# Changing a minibinder against a halobacterial MaoC-like protein

The target was a MaoC-like domain-containing protein from Halobacteria, and the starting design was a 75-residue minibinder.

Target sequence: MFNSVVAANRAAFAAFGVQQEDENGVTPADRIEPNEDLPEWHVSISEDHPGQLGVGDHVDFTKTISENDVRQFAAASGDTNPLHLDDEFAEQTRFRGRIAHGTLVGSLISAALARLPGLTIYLSQDLEFHNPVRIGDRLTAECEIVEDLGDEQYRLTTRVLADDEVVIDGEAVVLIDDLPE

Starting design: GRTYSMRLEIDIDGFRLDLPLRLTEDDDGDLLFRVRWRITYDGSDDDDRRRLRPYSAFFQVIIVLVTSAFLAAVL

The binder's third strand ran alongside target residues L123 to F129, with F33, V35, W37 and I39 pairing backbone to backbone. Its helix lay against target I121 and Y122 and reached D79 and T103. Salt bridges joined binder E25 to target R94, binder R34 and R36 to the acidic D126/E128 patch, and binder R49 to target D177.

All structures and outcomes here came from computational prediction, not from an assay. Each candidate was built on, and compared with, the best design so far, called the incumbent.

## 1. T24R, W37Y, P54Q, L71I

Binder W37 had rested on target Y122 through Q125, and P54 had grazed target N9. T24 and L71 had no lasting contact. Once these changes were made, the predicted interaction was undermined, and the incumbent stayed.

Y37 kept the backbone pairing and added a hydrogen bond to target Q125, but no longer packed on L123. Binder R34 also lost its bridge to target E128. The smaller ring may have covered the surface less well, though W37Y was not isolated.

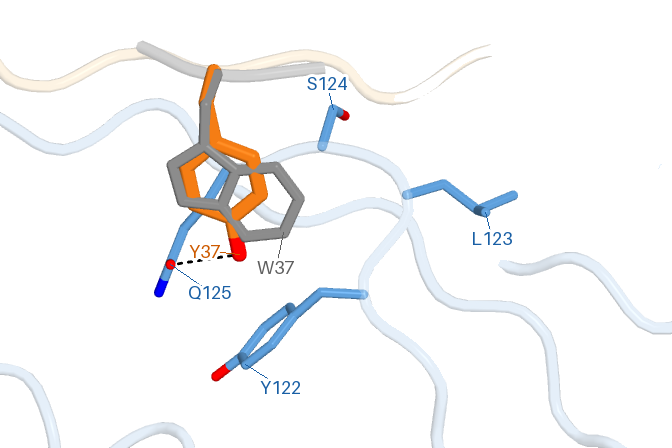
Binder change W37Y beside target Y122, L123, S124 and Q125, with the old side chain gray, the new one orange and target residues blue. Here and below, any dashes link polar atoms that lie close in one sampled model; only those that persist from model to model count as bonds in the text.

## 2. R38K

Binder R38 had leaned on target S124. With lysine there, the modelled complex held much as before, and the change was not kept.

K38 made the same contact, suggesting that either long, basic side chain served. Binder R36 lost its salt bridge to target D126 at no evident cost.

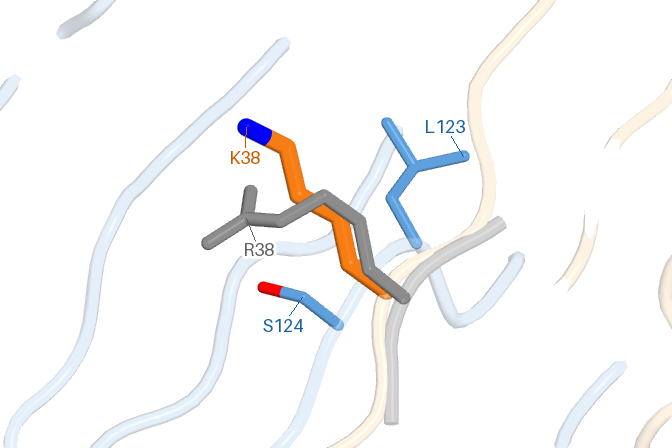
Binder change R38K beside target L123 and S124.

## 3. R7A

Binder R7, on the first strand, had no steady contact with the target. The R7A variant was predicted to be about as able to bind, and the incumbent stood.

Alanine made no contact either, so shortening the side chain probably took nothing from the interface.

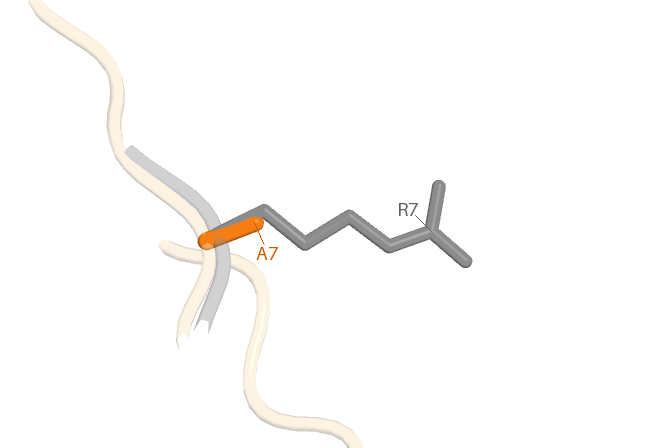
Binder change R7A, with no target residue near enough to draw.

## 4. P54E, S56N, L65R, S68E

In the binder's helix, P54 and L65 had brushed target N9 and S77, respectively. S56 had hydrogen-bonded to the backbone of target Y122, while S68 had touched target D79 and bonded to T103. Incorporating these changes boosted predicted affinity, and this candidate became the incumbent.

E68 packed on target D79, H101 and T103, and hydrogen-bonded to both the side chain and backbone of T103. Those bonds may have outweighed the nearby like charge of D79. N56 kept the Y122 bond and added packing on target I121, and R65 bonded to the backbone of target S77. E54 found no steady partner, although removing a proline could have steadied the helix. No single change could take the credit.

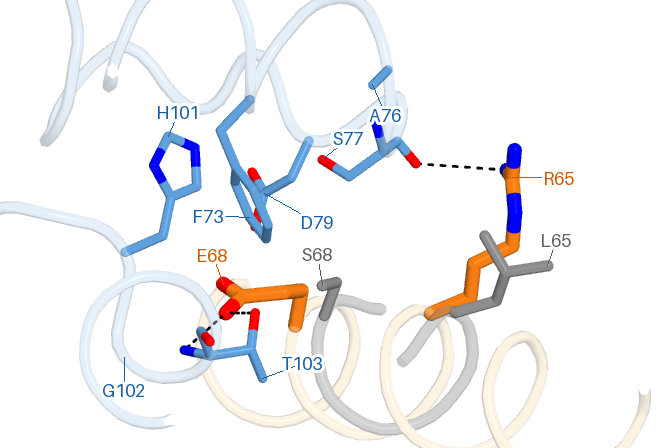
Binder changes S68E and L65R among target F73, S77, D79, H101 and T103.

## 5. R7A

Binder R7 was still out of contact in the new incumbent. The bottom line on R7A was that predicted binding was essentially unaffected, so it was set aside.

A7 again touched nothing on the target, consistent with a position outside the interface.

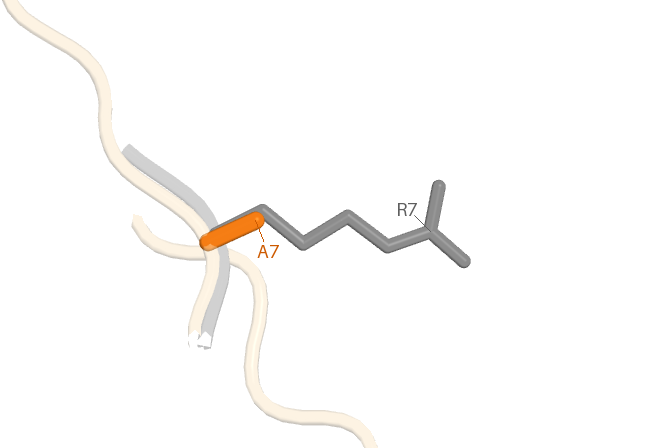
Binder change R7A, with no target residue close enough to appear.

## 6. T3V, F33L, N56S, R65L

Binder F33 had paired with and packed on target F129. N56 had engaged target I121 and Y122, R65 had bonded to target S77, and T3 had no steady partner. Once all four were changed, the predicted interaction was roughly preserved, and the incumbent remained.

L33 kept the F129 contacts, S56 retained the Y122 bond, and L65 packed on S77. Reverting positions 56 and 65 cost little, hinting that the earlier gain owed more to position 54 or 68.

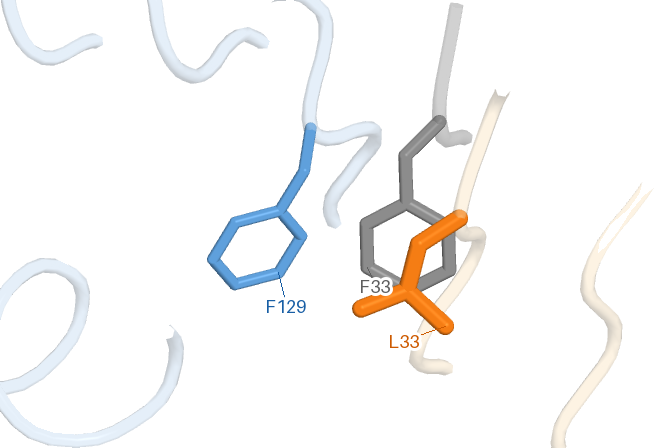
Binder change F33L beside target F129.

## 7. F33L

Binder F33, which met target F129 through backbone and side chain, was now changed alone. With F33L, the modelled complex stayed about as strong, and the change was not adopted.

Leucine preserved both kinds of contact. Strand pairing uses the backbone, and a hydrophobic side chain apparently sufficed without an aromatic ring.

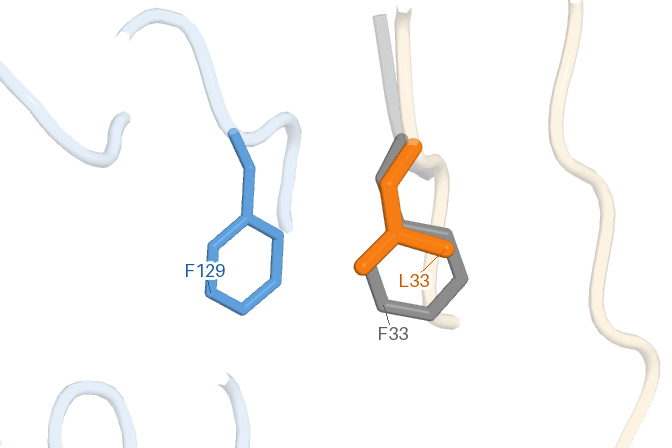
Binder change F33L against target F129.

## 8. F58H

Binder F58, in the helix, had made no consistent contact. The F58H variant was predicted to be better able to bind, and it became the incumbent.

H58 packed on target V6. Binder V61 also gained packing on target F13, and binder Q60 touched target Y122 and bonded to its backbone. The smaller, more polar ring may have let the helix settle against the target's N-terminal segment.

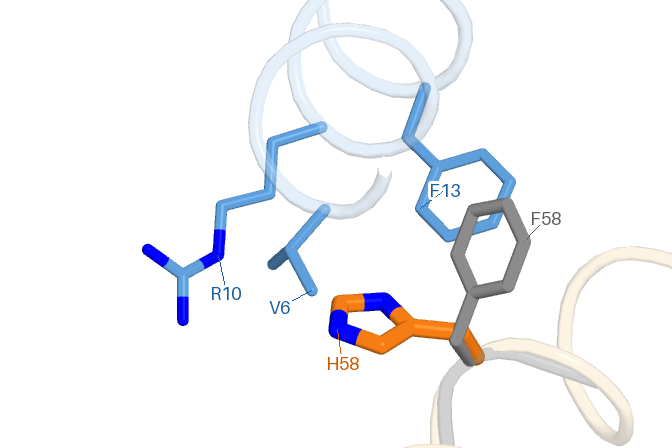
Binder change F58H near target V6, R10 and F13, with the old binder laid onto the new pose.

## 9. R36N, E54Q, I62F, E68S

Binder R36 had rested on target D126 and E54 on target F2, while I62 had no steady contact. E68 had been hydrogen-bonded to target T103, beside D79 and H101. Incorporating these changes reduced predicted affinity, and they were discarded.

S68 bonded to D79 but lost T103 and H101. N36 hydrogen-bonded to D126, Q54 only skimmed target F2 and N3, and F62 found no partner. Serine's shorter reach was a plausible cause, fitting candidate 4, but the other changes could have contributed.

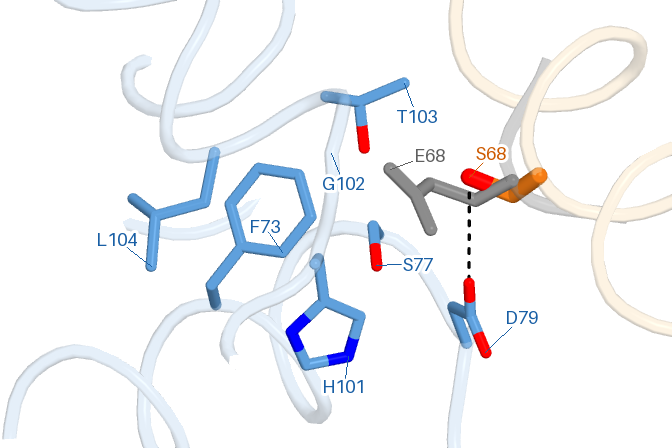
Binder change E68S among target F73, D79, H101, T103 and L104.

## 10. L31P, F33M, R49V, L75H

Binder L31 had packed on target R94 and F95, L75 on target F95, and F33 on target F129. R49 had bridged to target E152 and D177 and lain against L175. The bottom line on this set was much poorer predicted binding, leaving the incumbent in place.

M33 kept the F129 contacts, but neither P31 nor H75 packed on F95, and V49 could form no salt bridges. Proline also lacks a backbone NH and tends to distort strands. These losses probably added up, in unknown shares.

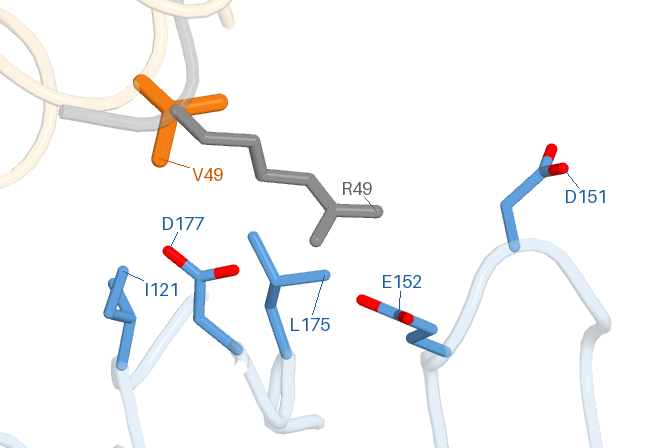
Binder change R49V near target I121, D151, E152, L175 and D177.

## 11. P20R

Binder P20 sat in the second strand, with no steady target contact. Once P20R was made, the predicted interaction was strengthened, and this candidate took over as incumbent.

R20 had no steady contact either. Binder W37 gained a hydrogen bond to target Q125, while binder Q60 and V61 lost their holds on target Y122 and F13. The contacts did not clearly explain the gain; removing a proline may have regularized the binder's own sheet.

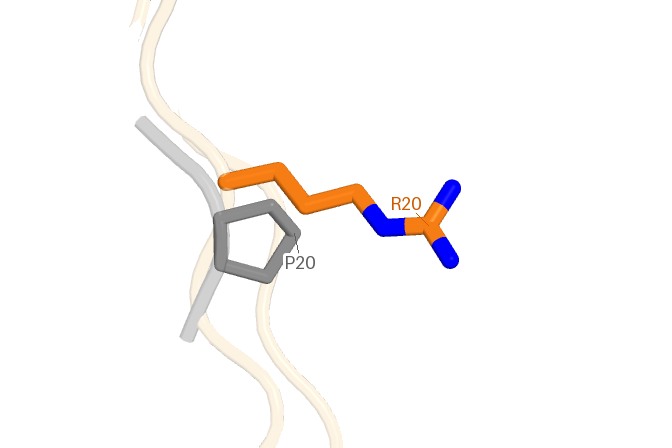
Binder change P20R, with no target residue within drawing range.

## 12. R34L, R38F, Q60E, A72P

Binder R34 had bridged to target D126 and packed on E128, and R38 had rested on target S124. Q60 and A72 had only grazed target Y122 and N81, respectively. Owing to these changes, the modelled complex weakened sharply, and none was kept.

L34 and F38 still packed, but the salt bridge vanished, as did binder W37's extra bond to target Q125. E60 had no steady contact, and P72 still grazed N81. Lost charge pairing and a proline in the helix were both plausible causes.

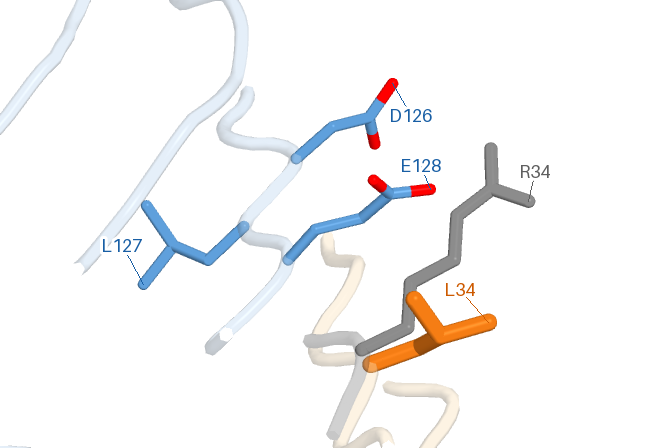
Binder change R34L beside target D126, L127 and E128.

## 13. I12V

Binder I12, in the first strand, had no regular target partner. The I12V variant was predicted to be about as able to bind, so the incumbent stayed.

V12 likewise made no contact, and the small trim was apparently tolerated. Binder L32 picked up packing on target H130 without evident benefit.

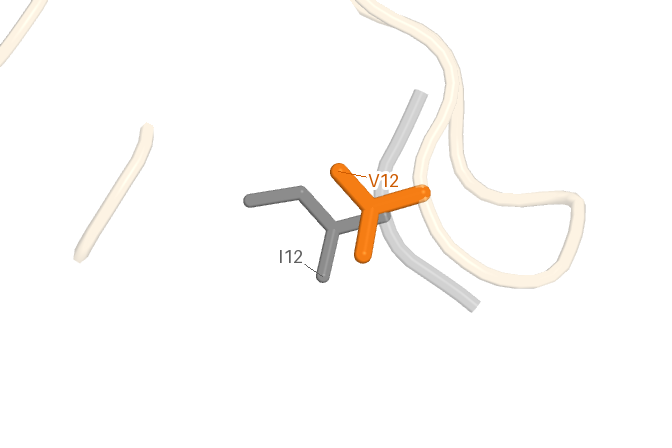
Binder change I12V, with no target residue near enough to show.

## 14. G29E

Binder G29 had hydrogen-bonded through its backbone to target R94. Incorporating G29E did not appreciably alter predicted affinity, and it was not carried forward.

E29 only brushed R94 and formed no salt bridge, despite the opposite charges. The glycine's bond seemed dispensable.

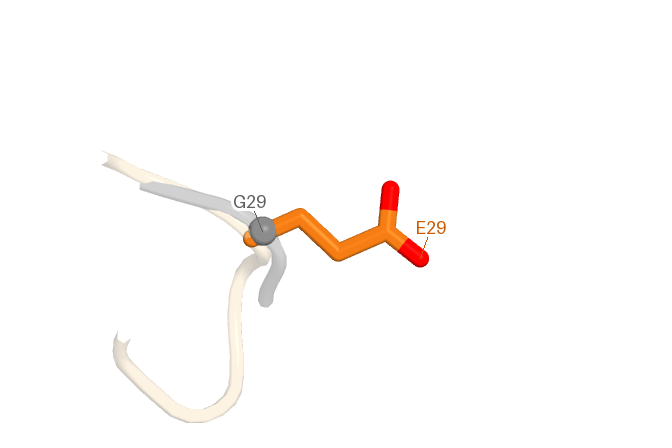
Binder change G29E, with no target residue close enough to draw.

## 15. E25K, R34M, R49E, A57G

Binder E25 had bridged to target R94, R34 to target D126, and R49 to target E152 and D177. A57 had no steady contact. The bottom line on these changes was far poorer predicted binding, and the incumbent was retained.

The variant could not be placed reliably on the target, so its contacts were unknown. In the earlier pose, K25 and E49 would have faced like charges and M34 would have had no charge to pair. Glycine could also have loosened the helix.

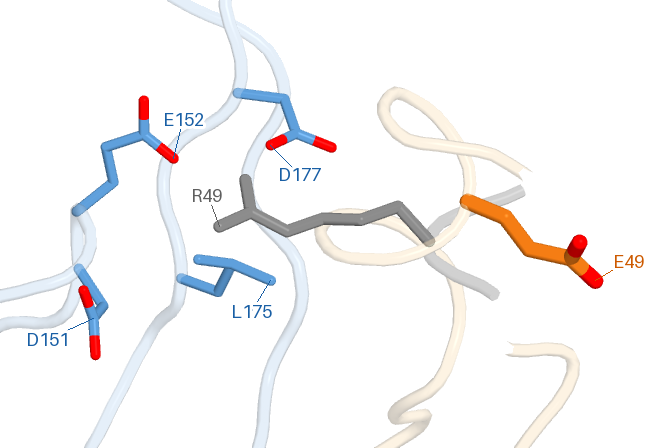
Binder change R49E near target D151, E152, L175 and D177, with the variant laid onto the earlier design's pose.

## 16. S5T

Binder S5, on the first strand, had no lasting contact. Once S5T was made, the predicted interaction was largely preserved, and the incumbent stood.

T5 also stayed clear of the target, which probably explained why the extra methyl mattered little.

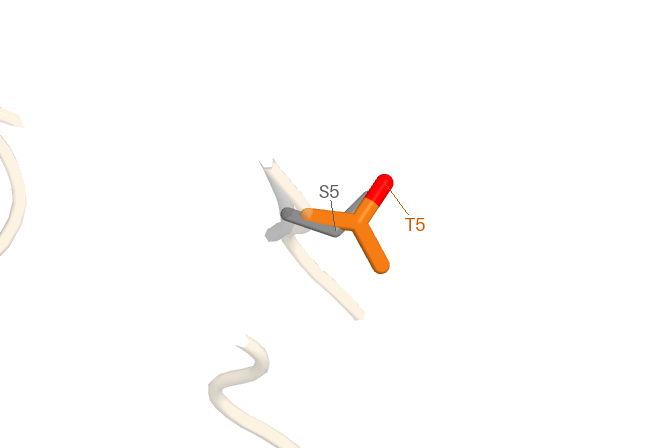
Binder change S5T, with no target residue near enough to be drawn.

## The final design

Candidate 11 was the best overall, carrying P20R, P54E, S56N, F58H, L65R and S68E. Its interface was confidently modelled, and its predicted binding was far better than the starting design's.

Final design: GRTYSMRLEIDIDGFRLDLRLRLTEDDDGDLLFRVRWRITYDGSDDDDRRRLREYNAHFQVIIVRVTEAFLAAVL

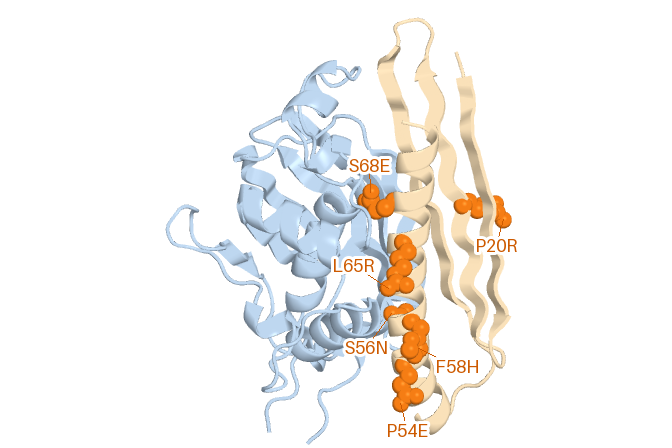
The final complex, with the target pale blue, the binder pale orange and side chains that differ from the start as orange spheres.

## What the target wanted

The predictions favored a binder strand paired with target L123 to F129 through positions 33, 35, 37 and 39. Position 33 accepted phenylalanine or leucine, and position 38 arginine or lysine. The best designs kept tryptophan at 37 and leucines at 31 and 75 against target F95.

They also kept complementary charges: binder E25 facing target R94, R34 facing D126, and R49 facing E152 and D177. In the helix, binder L52 and R53 packed on target I121, serine or asparagine at 56 bonded to target Y122, and glutamate at 68 reached target T103. Support for most of these preferences came from contacts or grouped changes. Only histidine at 58 and arginine in place of proline at 20 improved predicted binding on their own.

The predictions argued against reversing or removing those charges, stripping the packing from target F95, and putting proline into the pairing strand or the helix, although each was tried only alongside other changes.